# A nanobody against a RelE/ParE family toxin

The nanobody covers a mostly helical surface of its target, a type II toxin-antitoxin system RelE/ParE family toxin from Azospirillum. One helix presents a row of acidic side chains, while its neighbor offers leucines, valines and arginine.

Target sequence: MARLELTAAAEADLEQIGDYIAHENPLAAVRLVLDIREHCRKIAKVPGIGRPRPDLGTCLRSLALPPYVIVYCHTEPDRVVVIRIIHGARDLSRLIQE

Starting nanobody: EVQLVESGGGLVQPGGSLRLSCVGSGRYFDLYGIGWYRQAPGQEPEFLARITLSGTENYADSVKGRFTISRDLAKSTVYLQMDYLKPEDTAVYYCNAYRTARREEAWGQGTQVTVSS

Backbone model:
């Protein structure tokens, strides 16, 4: 199982996702955060689970959790870094470069 | 507004263990990162451990291997398990709710831990 890390941007993404949902339904926000965490753990167990995204950058992969996409990189034999967690309708190339 | 209450402090002998609890109130508590700090009289506050919203844990070197942070979202509670306690661990322990992207923080009132023979 790879070591799982989130960048500061990915942590902020998760906070913003939770906040957006919590305005209407705080319990739903918590459930979504838990589901995203579980998907990140799946990535740590099987780093190859997401599809390659060379269009987004070297070493990048993505795993869908509709309507969100988890963008991550598997570096070194046992390290997974989640780069961003983004709503899938947005332009991922632009958001990742920002 | 997020409010925090620490509990579980007390008097313990050297080599003993305690588990501190940080119980949050307010609908958004479970959406904050949570940290533990301590302050002994006449000293600066010391960071001990944090758990992020994603569940990532970070520890200060001074407590790594002895202290363990954990989170139970169903109970809106974060724990600090403290093992192999030493007299220098004597302090008031505080939990803190924080945001990675913002400077907003909330603090508890603190719980006293005293390690003495």
């Amino acid at each position: 199982m790879a070591r799982l890390e989130l960048t500061a941007a990915a942590e902020a993404d998760l906070e913003q996702i939770g906040d957006y949902i919590a305005h209407e339904n705080p319990l739903a926000a918590v459930r979504l955060v838990l589901d995203i965490r579980e998907h990140c753990r799946k990535i740590a167990k099987v780093p190859g689970i997401g599809r390659p995204r060379p269009d987004l950058g070297t070493c990048l992969r993505s795993l869908a959790l509709p309507p969100y996409v988890i963008v991550y990189c598997h570096t070194e034999p046992d390290r997974v870094v989640v780069i961003r967690i983004i709503h899938g309708a947005r332009d991922l190339s632009r958001l990742i470069q920002e | 507004e997020v409010q925090l209450v620490e509990s579980g402090g007390g008097l313990v002998q050297p080599g003993g263990s305690l588990r501190l609890s940080c119980v949050g109130s307010g609908r958004y508590f479970d959406l904050y990162g949570i940290g533990w700090y301590r302050q002994a009289p006449g000293q600066e506050p010391e960071f001990l451990a944090r758990i992020t919203l994603s569940g990532t844990e970070n520890y200060a070197d001074s407590v790594k291997g002895r202290f363990t942070i954990s989170r139970d979202l169903a109970k809106s509670t974060v724990y600090l398990q403290m093992d192999y306690l030493k007299p220098e661990d004597t302090a008031v322990y505080y939990c803190n709710a924080y945001r990675t992207a913002r400077r907003e923080e909330a603090w508890g009132q603190g719980t006293q831990v005293t390690v003495s023979s």

The binder's first two binding loops, CDR1 and CDR2, initially reach both helices, while the third, CDR3, lies along the acidic one. Every complex here is a computed model, and every binding outcome is a prediction rather than a measurement. Each candidate makes swaps in the parent, the best design so far. Swapped residues always belong to the binder, and the residues they touch belong to the target.

1. The first candidate changes arginine 27 to tyrosine, tyrosine 28 to phenylalanine, leucine 31 to glycine and leucine 53 to serine. Arg27 grazes target Pro26 and Tyr28 rests on Ala22. Leu31 covers Gly18, Ala29 and Val30, while Leu53 meets Leu14, Glu15 and Val33. The result is a large predicted loss, with no reliable pose. Removing two leucines probably strips away much of the nonpolar contact.

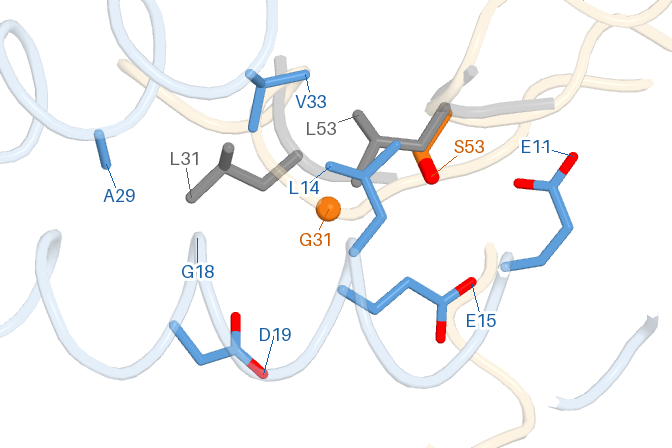
Leucine 31 to glycine and leucine 53 to serine are overlaid on the parent's pose, with old side chains gray, new ones orange and target residues, including Leu14, Ala29 and Val33, blue. In every panel, a dashed line is a polar contact in that particular model; a bond that most other predictions lack is treated as absent in the text.

2. Serine 54 to glutamate comes with arginine 102 to leucine. Ser54 touches target Leu6 and hydrogen-bonds to Glu11 and, through backbone, Arg37; Arg102 has no steady partner. A loss is predicted, and the binder's placement is uncertain. In the parent's pose, the new carboxylate may sit too near Glu11.

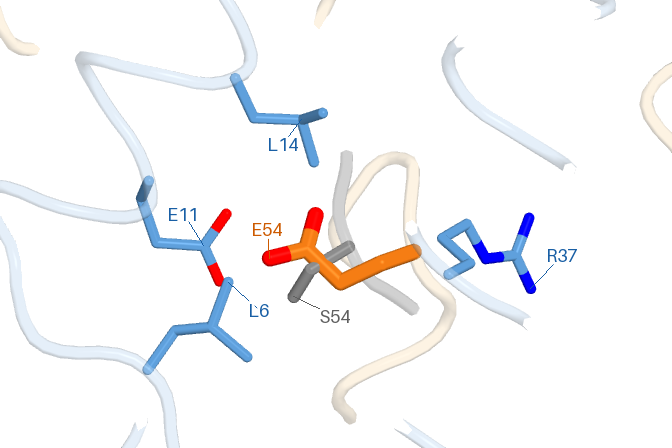
Serine 54 to glutamate is overlaid on the parent's pose near target Leu6, Glu11 and Arg37.

3. The swaps are tyrosine 28 to tryptophan, serine 54 to threonine, glycine 55 to arginine and arginine 99 to methionine. Tyr28 touches target Ala22, Ser54 bonds to Glu11 and Arg37, Gly55 brushes Arg37, and Arg99 lies against Glu15 and forms a salt bridge with Asp19. A large predicted loss follows, without a dependable pose. Methionine cannot keep the salt bridge, and Arg55 may repel target Arg37.

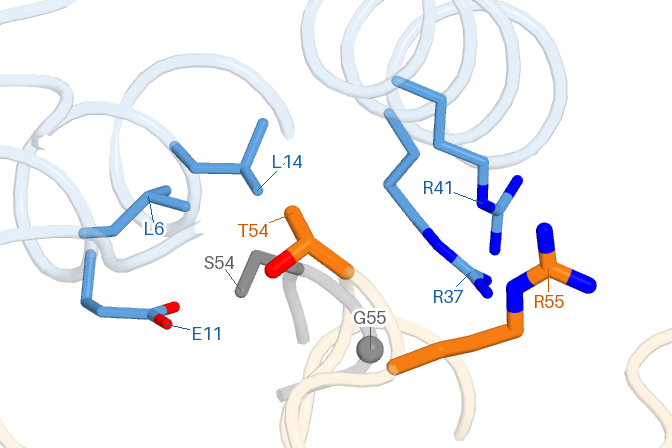
Serine 54 to threonine and glycine 55 to arginine are overlaid on the parent's pose near target Glu11, Arg37 and Arg41.

4. This candidate pairs aspartate 30 to leucine with alanine 101 to glycine. Asp30 lies against target Val30, while Ala101 touches Ala12 and makes a backbone hydrogen bond to Glu15. The predicted gain is large, and both swaps pass into the new parent. Leu30 meets target Leu27, and Gly101 has no steady contact. Elsewhere, binder Tyr28 gains Pro26 and Leu53 trades Leu14 for Val30, while contacts with target Leu6 and Ala29 lapse. Leucine plausibly suits this nonpolar patch better than a charge does, though neither swap is tested alone.

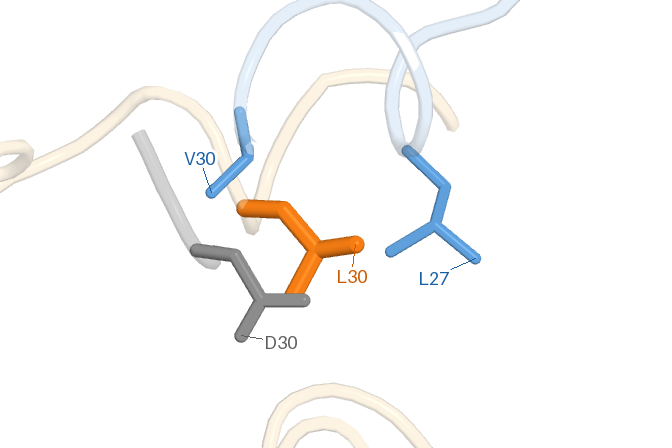
Aspartate 30 to leucine appears beside target Leu27 and Val30.

5. Arginine 102 to leucine and arginine 103 to lysine alter two CDR3 residues without steady target partners. The pair brings a predicted loss. Neither new side chain engages the target; binder Gly101 gains a backbone hydrogen bond to Glu15, and Leu53 leaves Val30. These contacts do not explain the result.

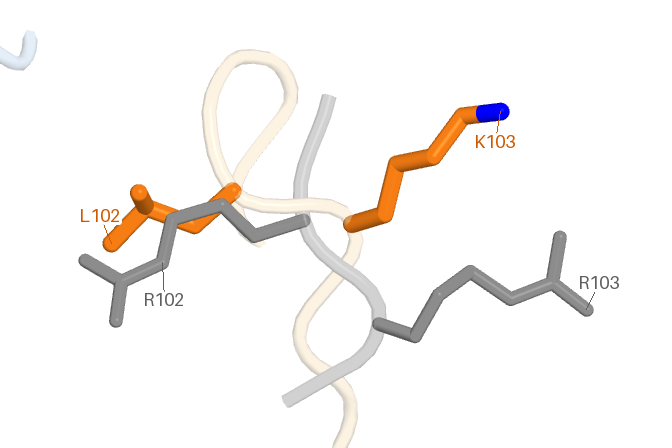
Arginine 102 to leucine and arginine 103 to lysine appear with no target residue near enough to draw.

6. Tyrosine 28 to threonine accompanies arginine 102 to leucine. Tyr28 spans target Ala22, His23 and Pro26, whereas Arg102 makes no lasting contact. The candidate shows a large predicted loss. Thr28 retains only Pro26, Leu102 finds no partner, and binder Leu53 leaves Val30. In this pose, nothing seems to compensate for the missing aromatic ring.

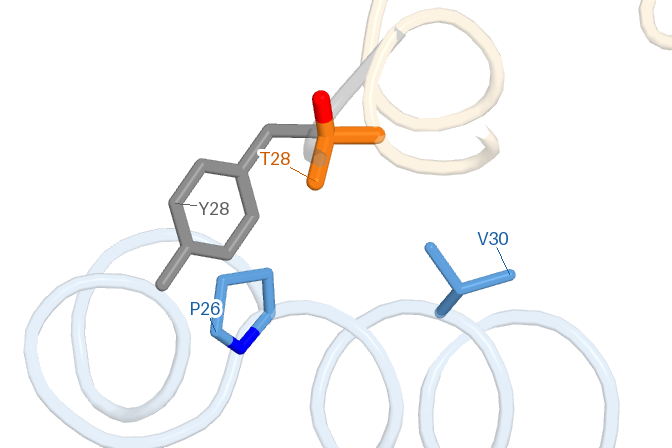
Tyrosine 28 to threonine appears near target Pro26 and Val30, with the parent overlaid on the candidate's pose.

7. The candidate combines tyrosine 28 to threonine, isoleucine 34 to valine, serine 54 to glutamate and arginine 102 to leucine. Tyr28 covers target Ala22, His23 and Pro26, and Ser54 hydrogen-bonds to Glu11 and Arg37; Ile34 and Arg102 lack steady partners. A predicted gain makes this the parent, with all four swaps carried forward. The pose shifts, and binder Thr52 leaves Glu11. Glu54 lies against target Leu34 and Arg37 and forms a salt bridge with Arg41. Leu102 covers Ala12, Glu15 and Gln16, bonding to Glu15 through its backbone. Thr28 meets Asp19, while Val34 has no steady contact. Three of these swaps appeared in earlier predicted losses, so their value probably depends on the shifted pose. Only Val34 and Glu54 separate this binder from candidate 6, and their contributions cannot be told apart.

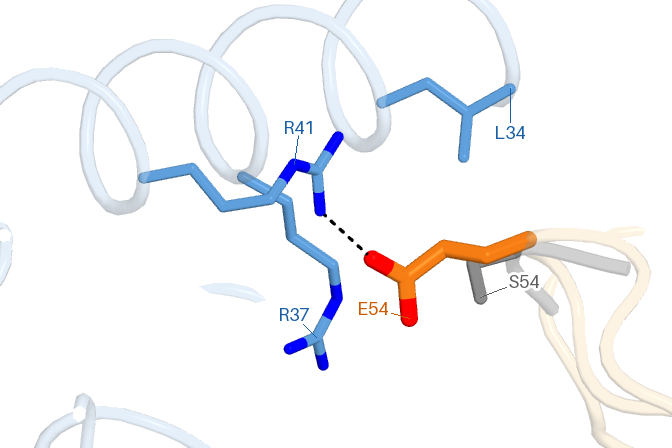
Serine 54 to glutamate appears near target Leu34, Arg37 and Arg41, with the earlier binder overlaid on the candidate's pose.

8. Arginine 99 to lysine joins leucine 102 to methionine. Arg99 now forms salt bridges with both target Glu15 and Asp19, and Leu102 covers Ala12, Glu15 and Gln16. The predicted loss is large. Met102 keeps the same partners, but Lys99 bridges only to Asp19. Arginine's broad guanidinium group may span two carboxylates better than lysine's single amine, although methionine could also contribute.

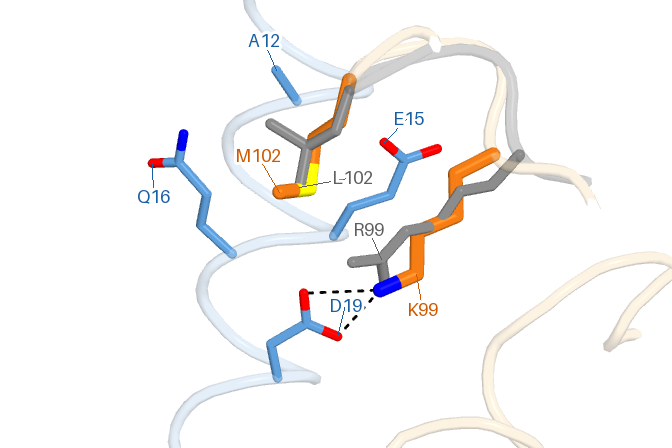
Arginine 99 to lysine and leucine 102 to methionine face target Ala12, Glu15, Gln16 and Asp19.

9. The swaps are leucine 30 to asparagine, glutamate 54 to arginine, threonine 100 to serine and leucine 102 to isoleucine. Leu30 covers target Pro26, Leu27 and Val30, Glu54 pairs with Arg41, Thr100 grazes Glu15, and Leu102 lies along the acidic helix. They give a large predicted loss and no trustworthy pose. Reversing the charge beside target Arg37 and Arg41 is one likely cause.

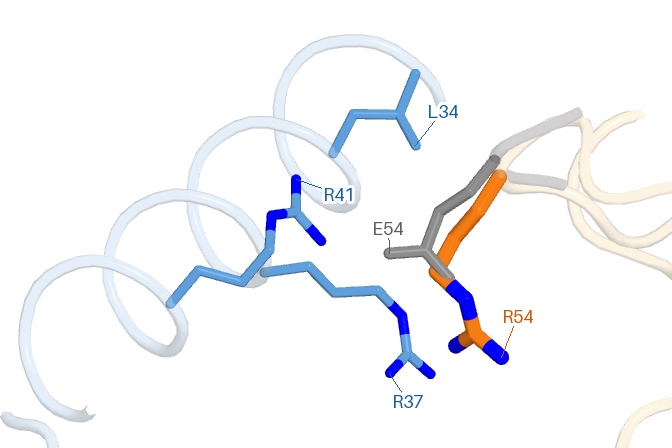
Glutamate 54 to arginine is overlaid on the parent's pose near target Leu34, Arg37 and Arg41.

10. Leucine 30 to phenylalanine and leucine 102 to serine replace the side chains covering target Pro26, Leu27 and Val30, and Ala12, Glu15 and Gln16, respectively. A large loss is predicted. Phe30 only skims Val30, while Ser102 hydrogen-bonds to Glu15 but gives up the packing. The rigid ring may fit poorly, and an extra hydrogen bond may not repay the lost nonpolar contact.

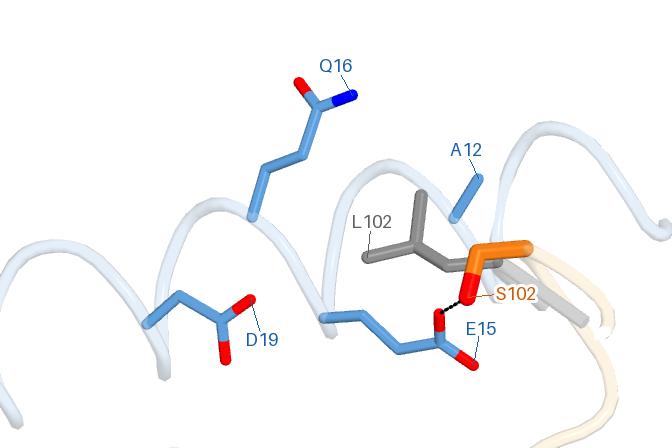
Leucine 102 to serine appears beside target Ala12, Glu15 and Gln16.

11. This candidate changes threonine 28 to glutamate and leucine 53 to asparagine. Thr28 touches target Asp19, and Leu53 nestles among Val30, Val33 and Leu34. The outcome is a large predicted loss, with the pose unresolved. Both swaps look mismatched, placing an acid beside an acid and a polar amide against hydrocarbon.

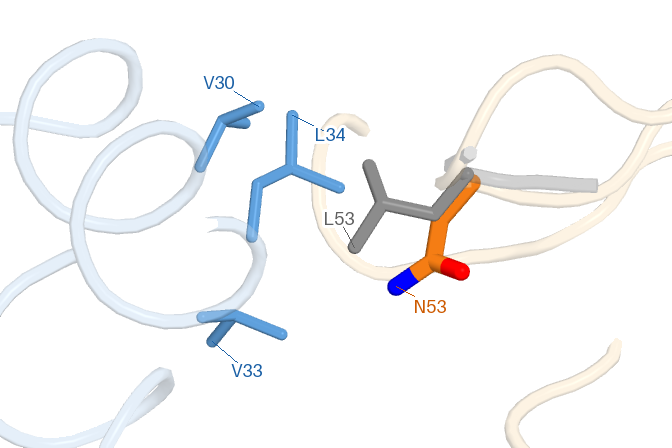
Leucine 53 to asparagine is overlaid on the parent's pose near target Val30, Val33 and Leu34.

12. Leucine 30 to tryptophan and leucine 31 to tyrosine come with threonine 100 to histidine and leucine 102 to isoleucine. Both CDR1 leucines touch target Val30 and its neighbors, Thr100 brushes Glu15, and Leu102 covers Ala12, Glu15 and Gln16. The prediction is a large loss, with no secure placement. The aromatic side chains may be too bulky for the spaces the leucines fill.

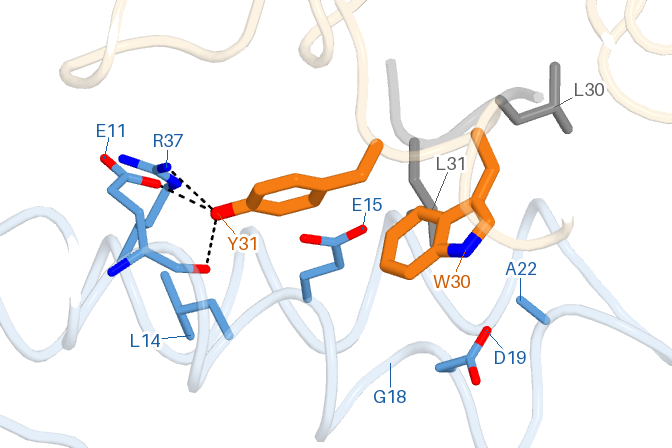
Leucine 30 to tryptophan and leucine 31 to tyrosine appear with target Leu14, Gly18, Asp19 and Ala22.

13. Leucine 53 to isoleucine is paired with glycine 101 to alanine. Leu53 touches target Val30, Val33 and Leu34, and the Gly101 backbone bonds to Glu15. These small changes produce a large predicted loss. Ile53 misses Leu34, Ala101 exchanges the hydrogen bond for contact with Glu11 and Ala12, and binder Leu102 loses Gln16. The fit appears sensitive to moving or adding a methyl group.

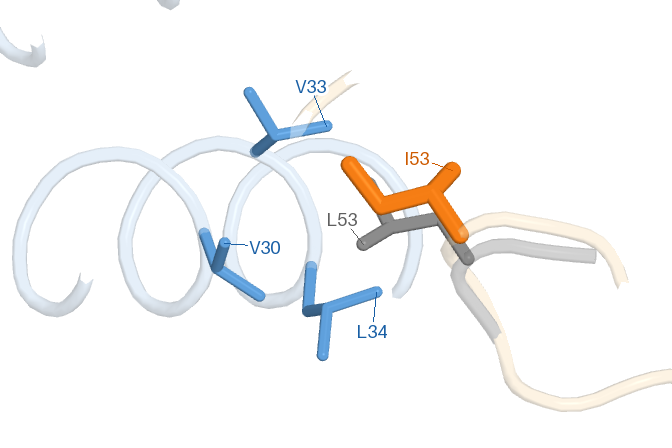
Leucine 53 to isoleucine faces target Val30, Val33 and Leu34.

14. The candidate carries threonine 100 to aspartate and glycine 101 to serine. Thr100 grazes target Glu15, to which the Gly101 backbone bonds. A large predicted loss results. Ser101 hydrogen-bonds to Glu15, but Asp100 has no steady partner, and binder Leu102 loses Ala12 and Glu15. Added negative charge or bulk may displace the loop from the acidic helix.

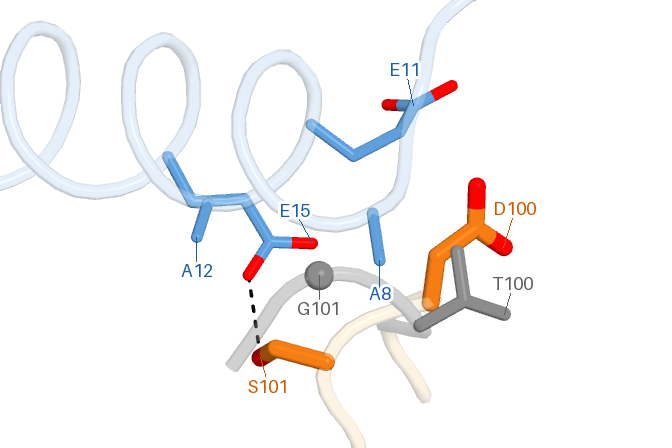
Threonine 100 to aspartate and glycine 101 to serine appear near target Glu11, Ala12 and Glu15.

15. Leucine 31 to aspartate accompanies glutamate 54 to aspartate. Leu31 sits against target Gly18, Ala29 and Val30, while Glu54 reaches Leu34, Arg37 and Arg41. The predicted loss is large, and no clear pose emerges. Burying a charge at position 31 is probably costly, and the shorter Asp54 may fall short of Arg41.

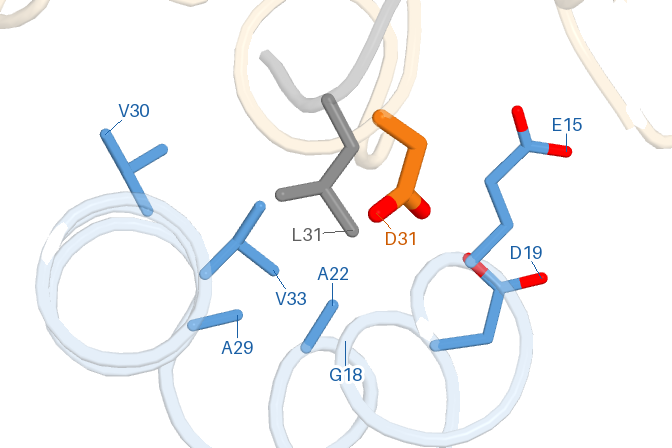
Leucine 31 to aspartate is overlaid on the parent's pose near target Gly18, Ala29 and Val30.

16. The swaps are leucine 30 to methionine, arginine 99 to tyrosine, threonine 100 to serine and glycine 101 to serine. Leu30 covers the patch around target Leu27; the other three all touch Glu15, with Arg99 also bridging to Asp19. The candidate suffers a large predicted loss and cannot be placed reliably. Removing both of the arginine's salt bridges is a plausible contributor.

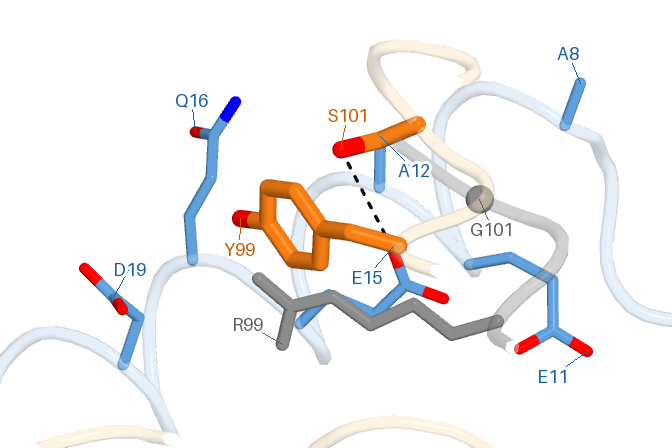
Arginine 99 to tyrosine and glycine 101 to serine appear with target Glu11, Glu15 and Asp19.

17. This candidate combines arginine 27 to lysine, threonine 28 to aspartate, leucine 30 to tyrosine and arginine 99 to glycine. Arg27 hydrogen-bonds to the backbone of target His23 and Glu24, Thr28 touches Asp19, Leu30 covers Pro26, Leu27 and Val30, and Arg99 pairs with Glu15 and Asp19. A large loss is predicted, with the pose in doubt. Losing a positive charge near Asp19 while adding a negative one probably turns attraction into repulsion.

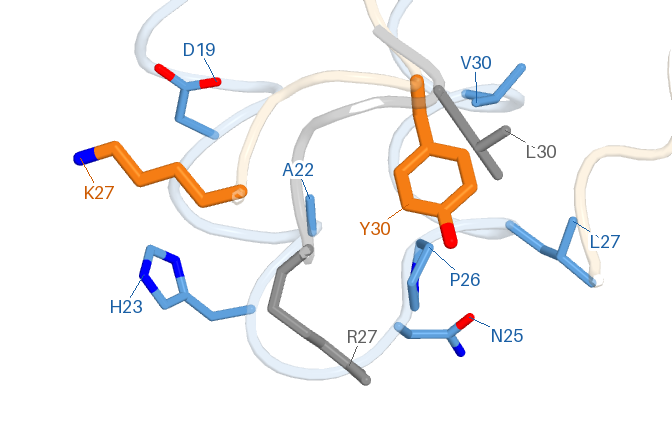
Arginine 27 to lysine and leucine 30 to tyrosine appear near target His23, Pro26, Leu27 and Val30.

18. Arginine 27 to leucine and leucine 30 to proline join glycine 101 to alanine and leucine 102 to tryptophan. Arg27 bonds to the target backbone at His23 and Glu24, Leu30 covers the Leu27 patch, and Gly101 and Leu102 both bond to Glu15. Together they bring a large predicted loss. The binder's new Leu27 touches His23 and Pro26 without hydrogen bonds, and Pro30 only skims Pro26 and Val30. Ala101 and Trp102 still bond to Glu15, and binder Glu54 gains a salt bridge with Arg37. The lost CDR1 contacts may outweigh that addition.

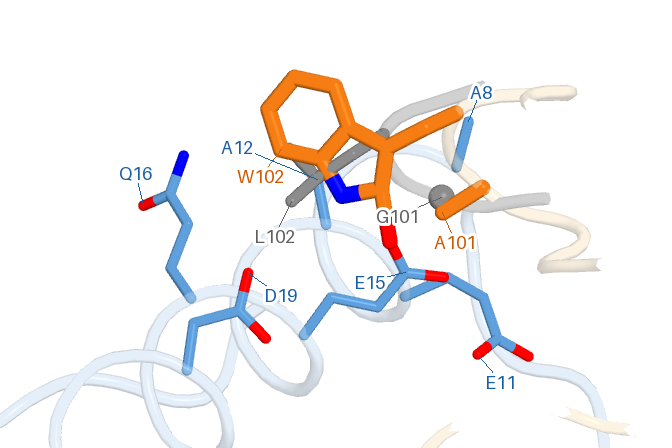
Glycine 101 to alanine and leucine 102 to tryptophan face target Glu11, Ala12, Glu15 and Gln16.

19. Leucine 30 to serine comes with arginine 99 to asparagine. Leu30 rests on target Pro26, Leu27 and Val30, and Arg99 bridges Glu15 and Asp19. The pair yields a large predicted loss and no convincing pose. Short, neutral polar side chains probably replace neither the packing nor the charge pairing.

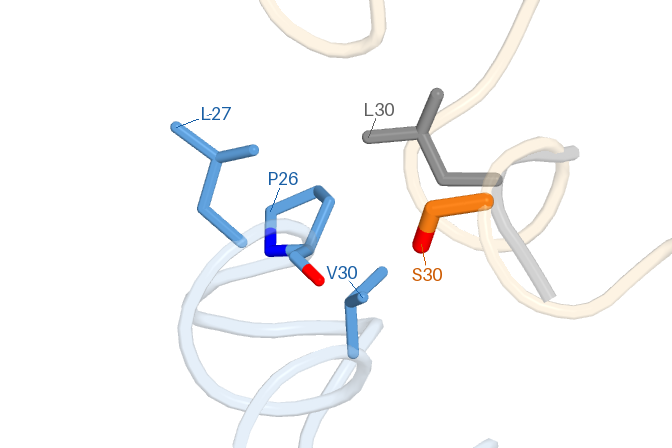
Leucine 30 to serine is overlaid on the parent's pose near target Pro26, Leu27 and Val30.

The best design is candidate 7, a large predicted gain over the start, with a confidently modeled interface. It carries Leu30 and Gly101 from candidate 4, together with Thr28, Val34, Glu54 and Leu102.

Final nanobody: EVQLVESGGGLVQPGGSLRLSCVGSGRTFLLYGVGWYRQAPGQEPEFLARITLEGTENYADSVKGRFTISRDLAKSTVYLQMDYLKPEDTAVYYCNAYRTGLREEAWGQGTQVTVSS

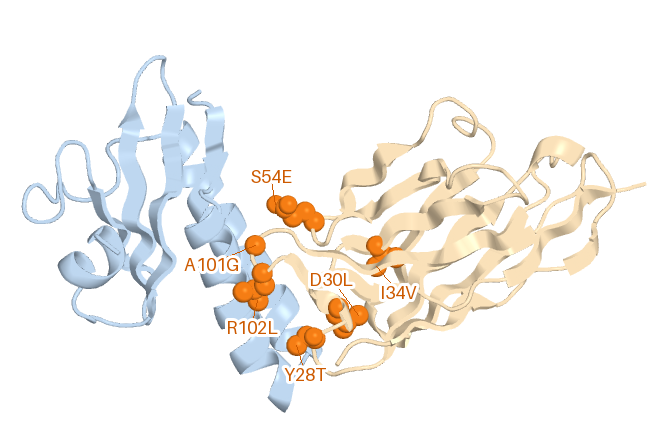
The final complex shows the target in pale blue and the binder in pale orange, with side chains that differ from the start as orange spheres.

The predictions favor leucines at binder positions 30, 31 and 53, clustered around target Val30. Complementary charges flank this cluster: binder Arg99 pairs with target Glu15 and Asp19, and, in the shifted pose, binder Glu54 pairs with target Arg41. Along the acidic helix, the models prefer glycine at 101 and leucine at 102, both offering backbone hydrogen bonds to target Glu15. Binder Arg27 adds hydrogen bonds at that helix's end, and the small, neutral Thr28 rests on target Asp19. Binder Glu104 remains near that same aspartate, a possible repulsion that no candidate tests.

The predictions disfavor polar or aromatic replacements in the leucine cluster, giving up Arg99, adding acids beside the acidic helix, and adding positive charge near target Arg37 and Arg41. Because every candidate combines swaps, these preferences are inferences, and they apply to side chains working together in a particular pose.